Replacements in a nanobody against an AIG2-like family protein

The target is an AIG2-like family protein from Crateriforma conspicua, possibly a single domain of it: MSIPESPNAVFVYGTLKKGQCRESCWPLQPESIQDASIRANLFDREDYPALGQGENTVVGQLWTFQDDDIDKVIHALDKVEGAEQPGSPDLYHRVIVEAYDDQGGSLGYAYTYMYANDPTEDGFQPMTPDASGKIEWVR

The starting nanobody, numbered sequentially along its chain, is: QVQLVESGGALVQPGGSLRLSCAASGFTSKPLLLRWYRQAPGKEREWVAGMITFSGRTSYEDSVKGRFTISRDDARNTVYLQMNSLKPEDTAVYYCNVLGLGNYWGQGTQVTVSS

Predicted structure:
Amino acid sequence: MSIPESPNAVFVYGTLKKGQCRESCWPLQPESIQDASIRANLFDREDYPALGQGENTVVGQLWTFQDDDIDKVIHALDKVEGAEQPGSPDLYHRVIVEAYDDQGGSLGYAYTYMYANDPTEDGFQPMTPDASGKIEWVR
Amino acid sequence: QVQLVESGGALVQPGGSLRLSCAASGFTSKPLLLRWYRQAPGKEREWVAGMITFSGRTSYEDSVKGRFTISRDDARNTVYLQMNSLKPEDTAVYYCNVLGLGNYWGQGTQVTVSS
């Protein structure tokens, strides 16, 4: 299955999650929010998480929007994440990932924000999986 | 409440130097990224320099490399931009920007380079 050119969903794993401190940063209401996971690594710096490439199961939320809404959403989130700003180096890169449900079934593709540098050089510490092999950032 | 206040903008001759300051207050968490932007009349705001707060790693827009230096004083919660060898094309309003849990901007300080 080819990766879509413009997913209509965003996977969030940190402060933007429902119930977390930056939930109010979303510019529009989603059509749905569901628990989801991706294959990646997760790093923590107490007040911020950072996503890196890897093979762990990182738990977060999939926020799905109408096709007409997604461009406005990623435009707002890009500013929050320091991504895709003209002339400026990214702090986080907006990338596309496949998301999965709790039974391993695909939920399709979503945007997410992956830290642009080596997180350990910027004071993030790797998180370790729990007993079920999952990593989740919760504050 | 978070506040960023820039100062140090002035009229200088080409080849001169200025140091801009950005005093930060009201933050409850450490920012990730400190930046300077500028906006010349009739142009879009452009990025000038940045610093990752933890590592101190800096980056610069090509036209200012070797002439401008971003730095900070953590004890005073202040970000600086040292500008040397100023040119007329450096004329702009300079803005401090701090990215962390929020994305915060100052009101800007005017730099004018003219003979």

Every structure and every effect on binding described here is a computed prediction, plausible but never measured.

What happens with arginine in place of Leu99 and glutamate in place of Leu101, both in the nanobody's CDR3? The mutant ranks far worse, so the starting design remains the baseline. Leu99 grazes the target around Val80, while Leu101 rests against the target's Cys21 and Tyr48 and hydrogen bonds through its backbone to Arg22 and Tyr48. The mutant cannot be placed reliably on the target. Charges may suit these partly nonpolar contacts poorly, but neither replacement can be blamed individually.

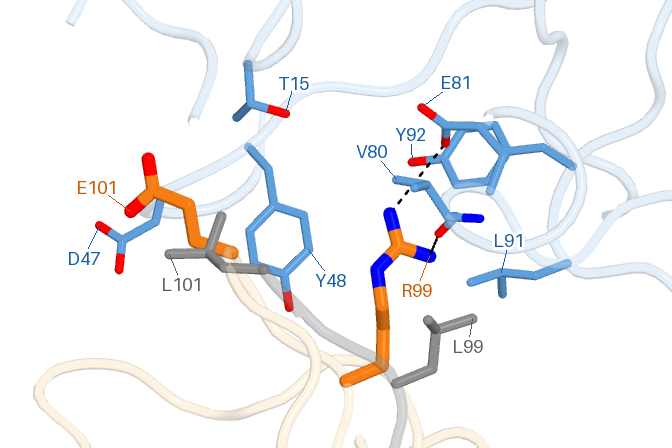
Arginine in place of Leu99 and glutamate in place of Leu101 near the target's Tyr48 and Val80, with old side chains gray, new ones orange and target residues blue. In every panel, a dashed line is a polar contact in that particular model; the description keeps to bonds found in a majority of the models.

How does arginine in place of Leu32, in CDR1, fare? It is predicted to stabilize the complex and becomes the baseline. The leucine lies against the target's Arg45, Tyr48, Leu91 and Phe124. Arginine keeps Tyr48 and Leu91, and adds a salt bridge to the target's Glu81 and a hydrogen bond to the backbone of Val80. Its long stem can serve a nonpolar surface while its tip reaches polar partners, which apparently outweighs the like charge of the target's nearby Arg22.

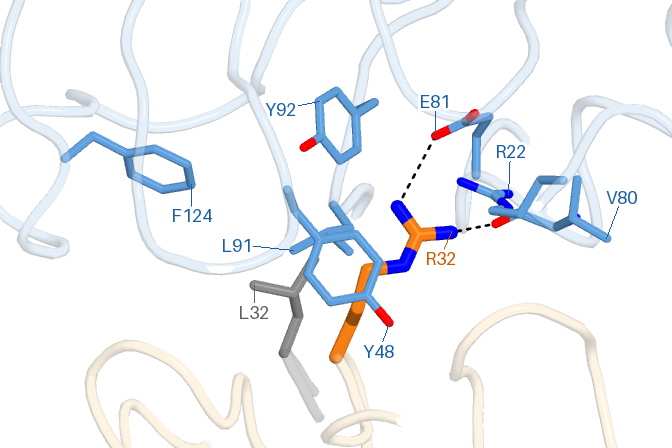
Arginine in place of Leu32, with the target's Arg22, Tyr48, Val80, Glu81 and Leu91.

What about tyrosine in place of Lys30 in CDR1, with methionine in place of Gly102 in CDR3? The ranking is about the same, and the baseline stays. Lys30 has a salt bridge to the target's Glu46 and a backbone hydrogen bond to Tyr48, whereas tyrosine only brushes Asp47 and Tyr48. Methionine reaches the target's Cys25, where glycine has no lasting contact. Gains and losses may cancel.

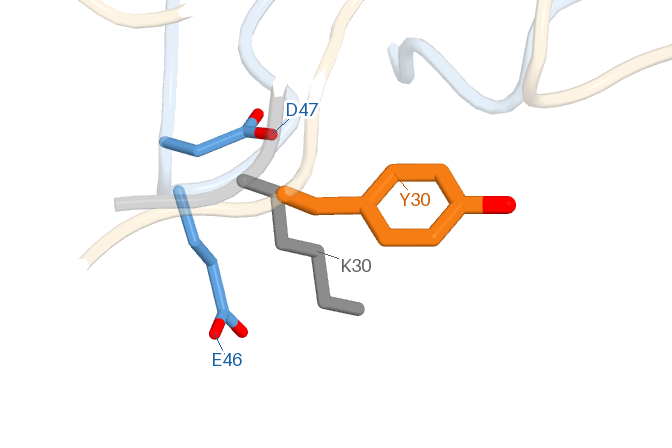
Tyrosine in place of Lys30, beside the target's Glu46 and Asp47.

And proline in place of Lys30, with glutamate in place of Asn103 in CDR3? This pair is expected to enhance affinity, and both replacements enter the baseline. Proline gives up the salt bridge to the target's Glu46 but keeps the backbone bond to Tyr48, perhaps while stiffening the loop. Like the asparagine, glutamate only skims the target's Lys79, though their opposite charges could help. Which replacement matters more is unresolved.

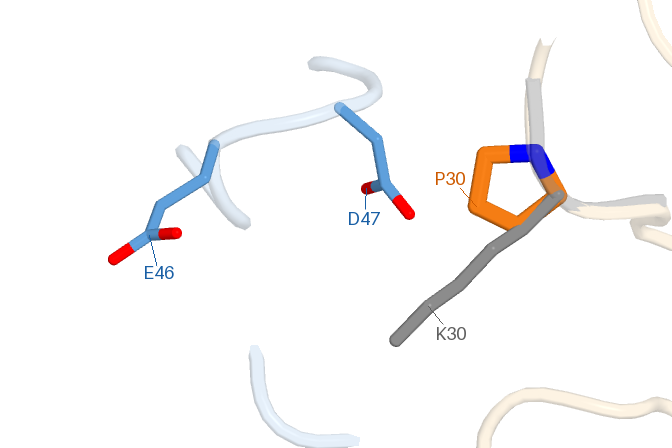
Proline in place of Lys30, beside the target's Glu46 and Asp47.

What follows from leucine in place of Gly100 and tyrosine in place of Gly102, both in CDR3? The modelled interaction gets much weaker, and neither is kept. The glycines lightly touch the target's Tyr48 and Val80, respectively. Leucine finds no stable partner, while tyrosine meets the target's Cys25. The contacts explain little, though the loop may depend on shapes that glycine adopts easily.

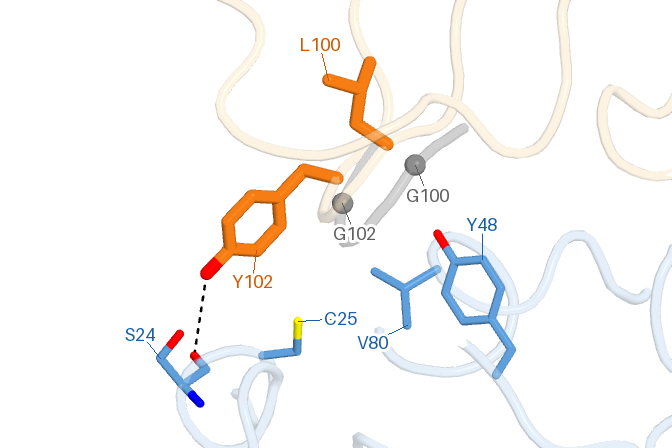
Leucine in place of Gly100 and tyrosine in place of Gly102, near the target's Cys25, Tyr48 and Val80.

Now take isoleucine in place of Phe54 in CDR2, again with tyrosine in place of Gly102: what results? The combination is computed to be strongly unfavorable and is dropped. The Phe54 ring nestles among the target's Arg45, Tyr48, Tyr115, Asp122 and Phe124, and isoleucine retains only Arg45 and Asp122. Tyrosine again meets Cys25, while the nanobody's Pro30 and Leu101 lose backbone bonds. The lost aromatic contacts are a plausible cause, but Tyr102, shared with the previous mutant, is suspect too.

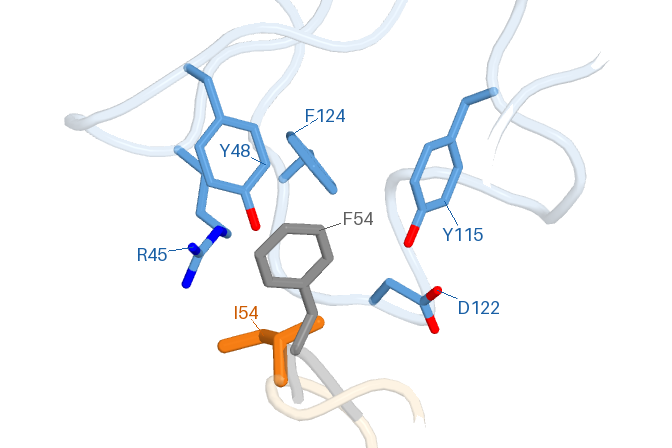
Isoleucine in place of Phe54, among the target's Arg45, Tyr48, Tyr115, Asp122 and Phe124.

What does phenylalanine in place of Ser59, in CDR2, do? It ranks worse, leaving the baseline unchanged. Both side chains sit against the target's Pro89, so the larger ring finds no new partner. Neighboring CDR2 residues even gain polar contacts, so the contacts do not account for the decline.

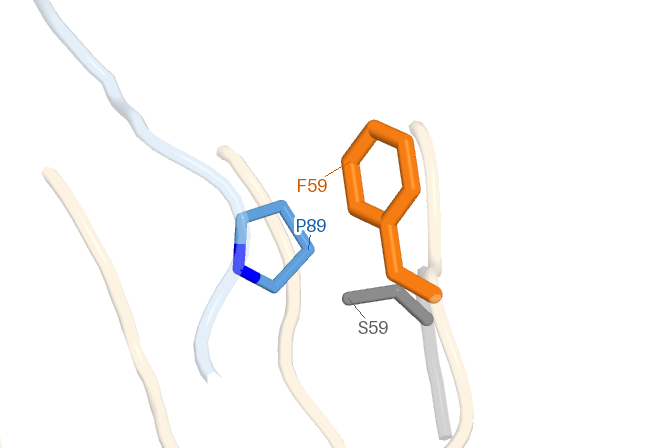
Phenylalanine in place of Ser59, next to the target's Pro89.

How about tryptophan in place of Arg32 and valine in place of Leu101? A large drop in affinity is expected, and the baseline holds. Tryptophan lies against the target's Arg22, Tyr48 and Leu91, but loses arginine's bonds to Glu81 and Val80. The shorter valine lacks leucine's backbone bond to Arg22 and its contact with Tyr48. Either loss could be responsible.

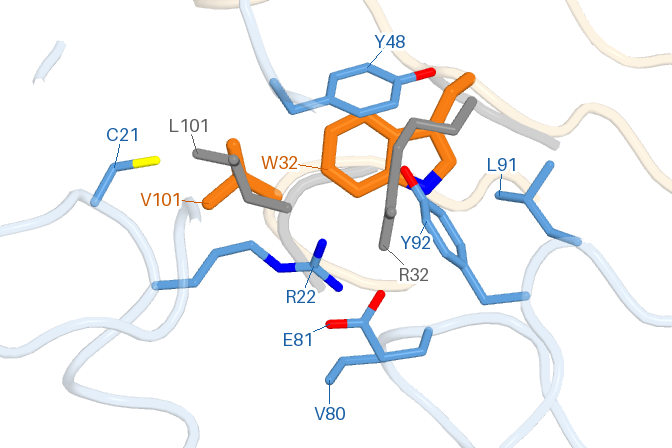
Tryptophan in place of Arg32 and valine in place of Leu101, with the target's Arg22, Tyr48, Val80 and Glu81.

Does aspartate in place of Glu103 make a difference? The predicted stability is essentially unchanged, so glutamate stays. Both acids make only glancing contact with the target's Lys79 and Val80, which suggests that side-chain length matters little here.

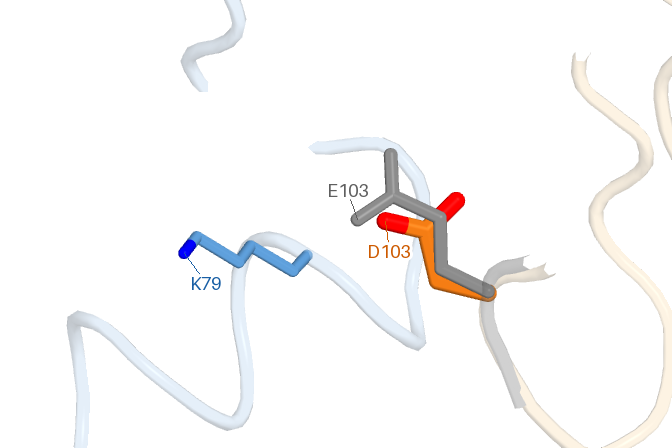
Aspartate in place of Glu103, near the target's Lys79.

What is the effect of tryptophan in place of Gly100? It is predicted to destabilize the complex and is set aside. Glycine's light touch on the target's Tyr48 gives way to an equally light one on Arg22. The nanobody's Arg32 gains a hydrogen bond to the target's Tyr92, but Pro30 and Leu101 lose their holds on Tyr48. The bulky ring seems to disturb its neighbors.

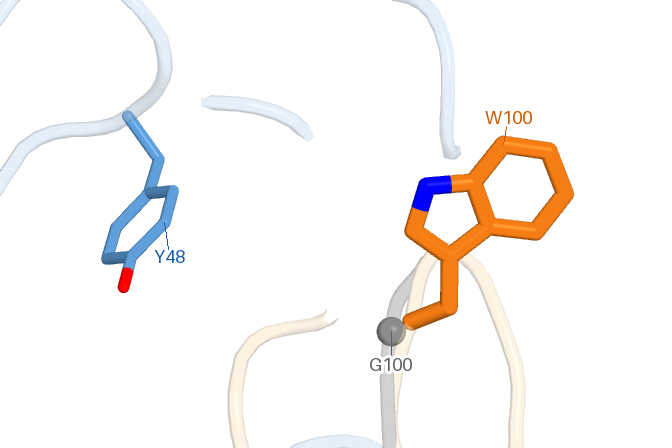
Tryptophan in place of Gly100, near the target's Tyr48.

What comes of tyrosine in place of Phe54 and threonine in place of Ser55, both in CDR2? The modelled interaction weakens, and the baseline is retained. Threonine sits more firmly than serine against the target's Asp122. Tyrosine contacts the target's Arg45, Asp122 and Gly123, but leaves Tyr48, Tyr115 and Phe124. Its hydroxyl may fit that aromatic cluster poorly, although the pairing prevents a firm conclusion.

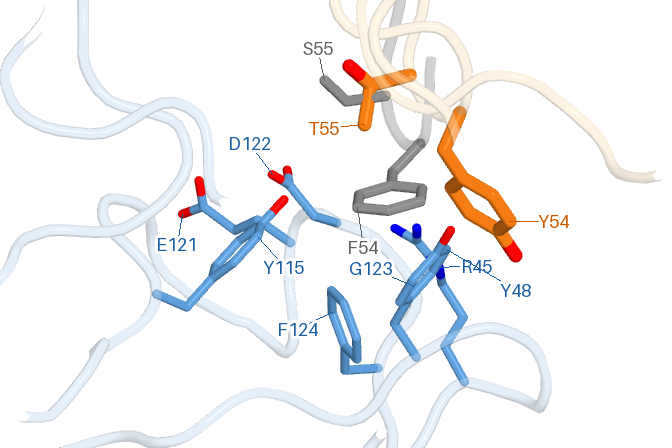
Tyrosine in place of Phe54 and threonine in place of Ser55, with the target's Arg45, Tyr48, Tyr115, Asp122 and Phe124.

Where do serine in place of Arg32 and phenylalanine in place of Leu99 lead? This mutant ranks far below the baseline and is discarded. In the baseline, Arg32 bonds to the target's Glu81 and Val80, and Leu99 leans on Val80. No dependable arrangement emerges for the mutant, so its contacts are unknown. Serine is presumably too short to stand in for arginine, and phenylalanine may add crowding.

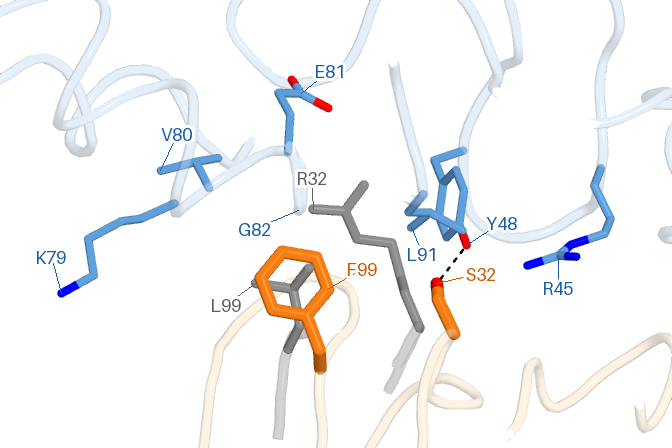
Serine in place of Arg32 and phenylalanine in place of Leu99, near the target's Tyr48, Val80, Glu81 and Leu91.

What about valine in place of Ile52 and glycine in place of Ser59, both in CDR2? Together they are computed to be highly unfavorable, and neither is adopted. Isoleucine rests on the target's Leu91, which valine only grazes, and glycine loses serine's contact with Pro89. The nanobody's Phe54 also slips from the target's Tyr48 and Tyr115, so trimming these side chains may leave the loop poorly supported.

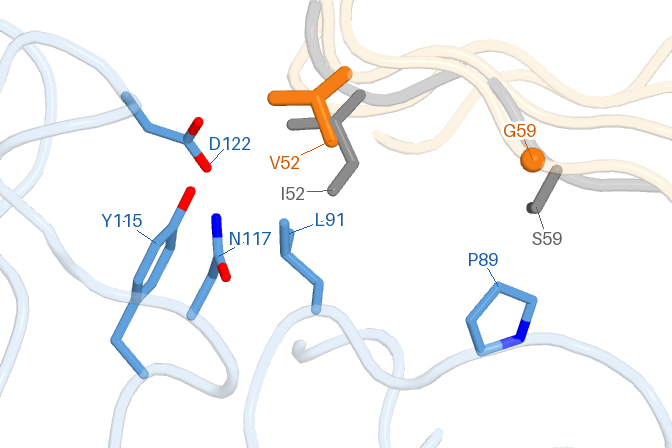
Valine in place of Ile52 and glycine in place of Ser59, with the target's Pro89, Leu91 and Tyr115.

How do asparagine in place of Ile52 and serine in place of Gly100 fare? The mutant ranks better and becomes the baseline. Asparagine trades isoleucine's contact with the target's Leu91 for a hydrogen bond to Tyr115, and the nanobody's Phe54 now reaches Leu91 while leaving Asp122. Serine, like glycine, merely brushes the target's Tyr48. The contacts point to asparagine, but serine may contribute.

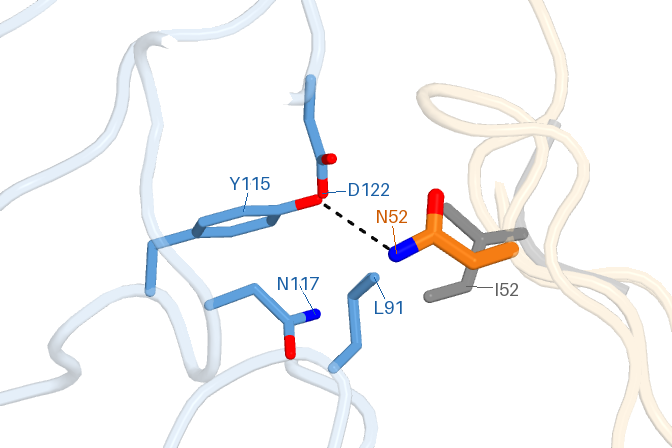
Asparagine in place of Ile52, with the target's Leu91 and Tyr115.

What happens with leucine in place of Asn52? It is predicted to destabilize the complex greatly, so asparagine stays. Leucine cannot make the hydrogen bond to the target's Tyr115 and only skims Leu91, Asn117 and Asp122. The nanobody's Phe54 shifts from Tyr48 and Leu91 toward Asp122 and Gly123. Since the two side chains are similar in size, the polar amide probably matters, perhaps by helping to seat Phe54.

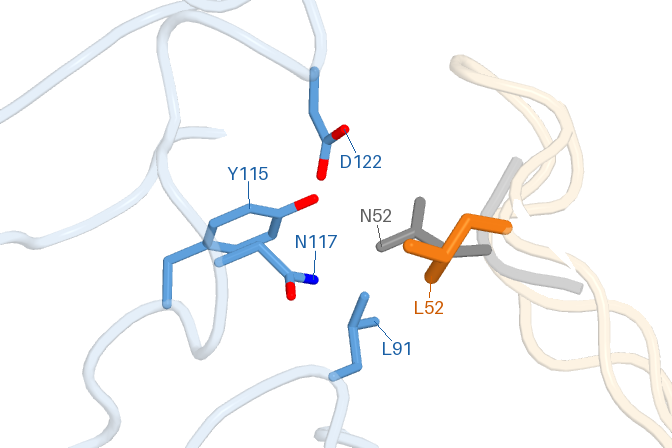
Leucine in place of Asn52, with the target's Leu91, Tyr115, Asn117 and Asp122.

The best design overall carries Pro30, Arg32, Asn52, Ser100 and Glu103. It ranks far better than the start, and its interface is predicted with confidence: QVQLVESGGALVQPGGSLRLSCAASGFTSPPRLLRWYRQAPGKEREWVAGMNTFSGRTSYEDSVKGRFTISRDDARNTVYLQMNSLKPEDTAVYYCNVLSLGEYWGQGTQVTVSS

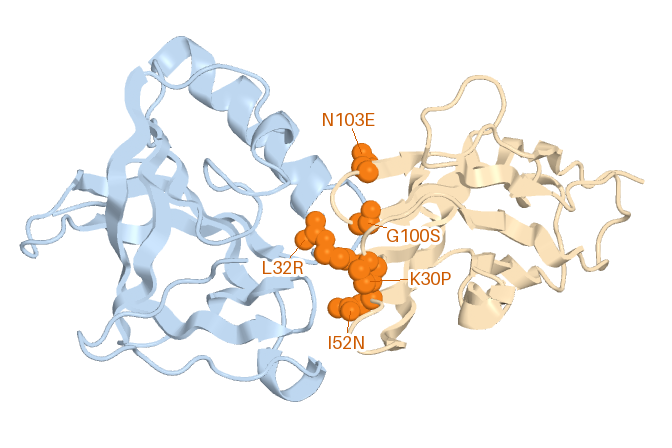
The final complex, with the target pale blue, the nanobody pale orange and the side chains that differ from the start as orange spheres.

Against this target, the predictions favor a nanobody that combines nonpolar contact around the target's Tyr48 and Leu91 with well-placed polar bonds. Binder position 32 favors arginine, long enough to lie along that surface and reach Glu81. Position 52 favors asparagine, bonded to Tyr115. Phenylalanine at 54 fits among the target's aromatic rings, and leucines at 99 and 101 meet Val80 and the Cys21–Arg22 stretch, though these three were only replaced in paired changes. Proline at 30 preserves the backbone bond to Tyr48, and either acid serves at 103. The nanobody's Leu33, Trp47 and Arg57, never varied, add contacts with the target's Leu91, the loop around Pro89, and Asp122, respectively.

The predictions argue against bulk at binder positions 59 and 100, where serine is accommodated, and against leucine at 52. More tentatively, they disfavor tyrosine at 102, charges at 99 and 101 together, and replacements that draw Phe54 away from the target's aromatic cluster.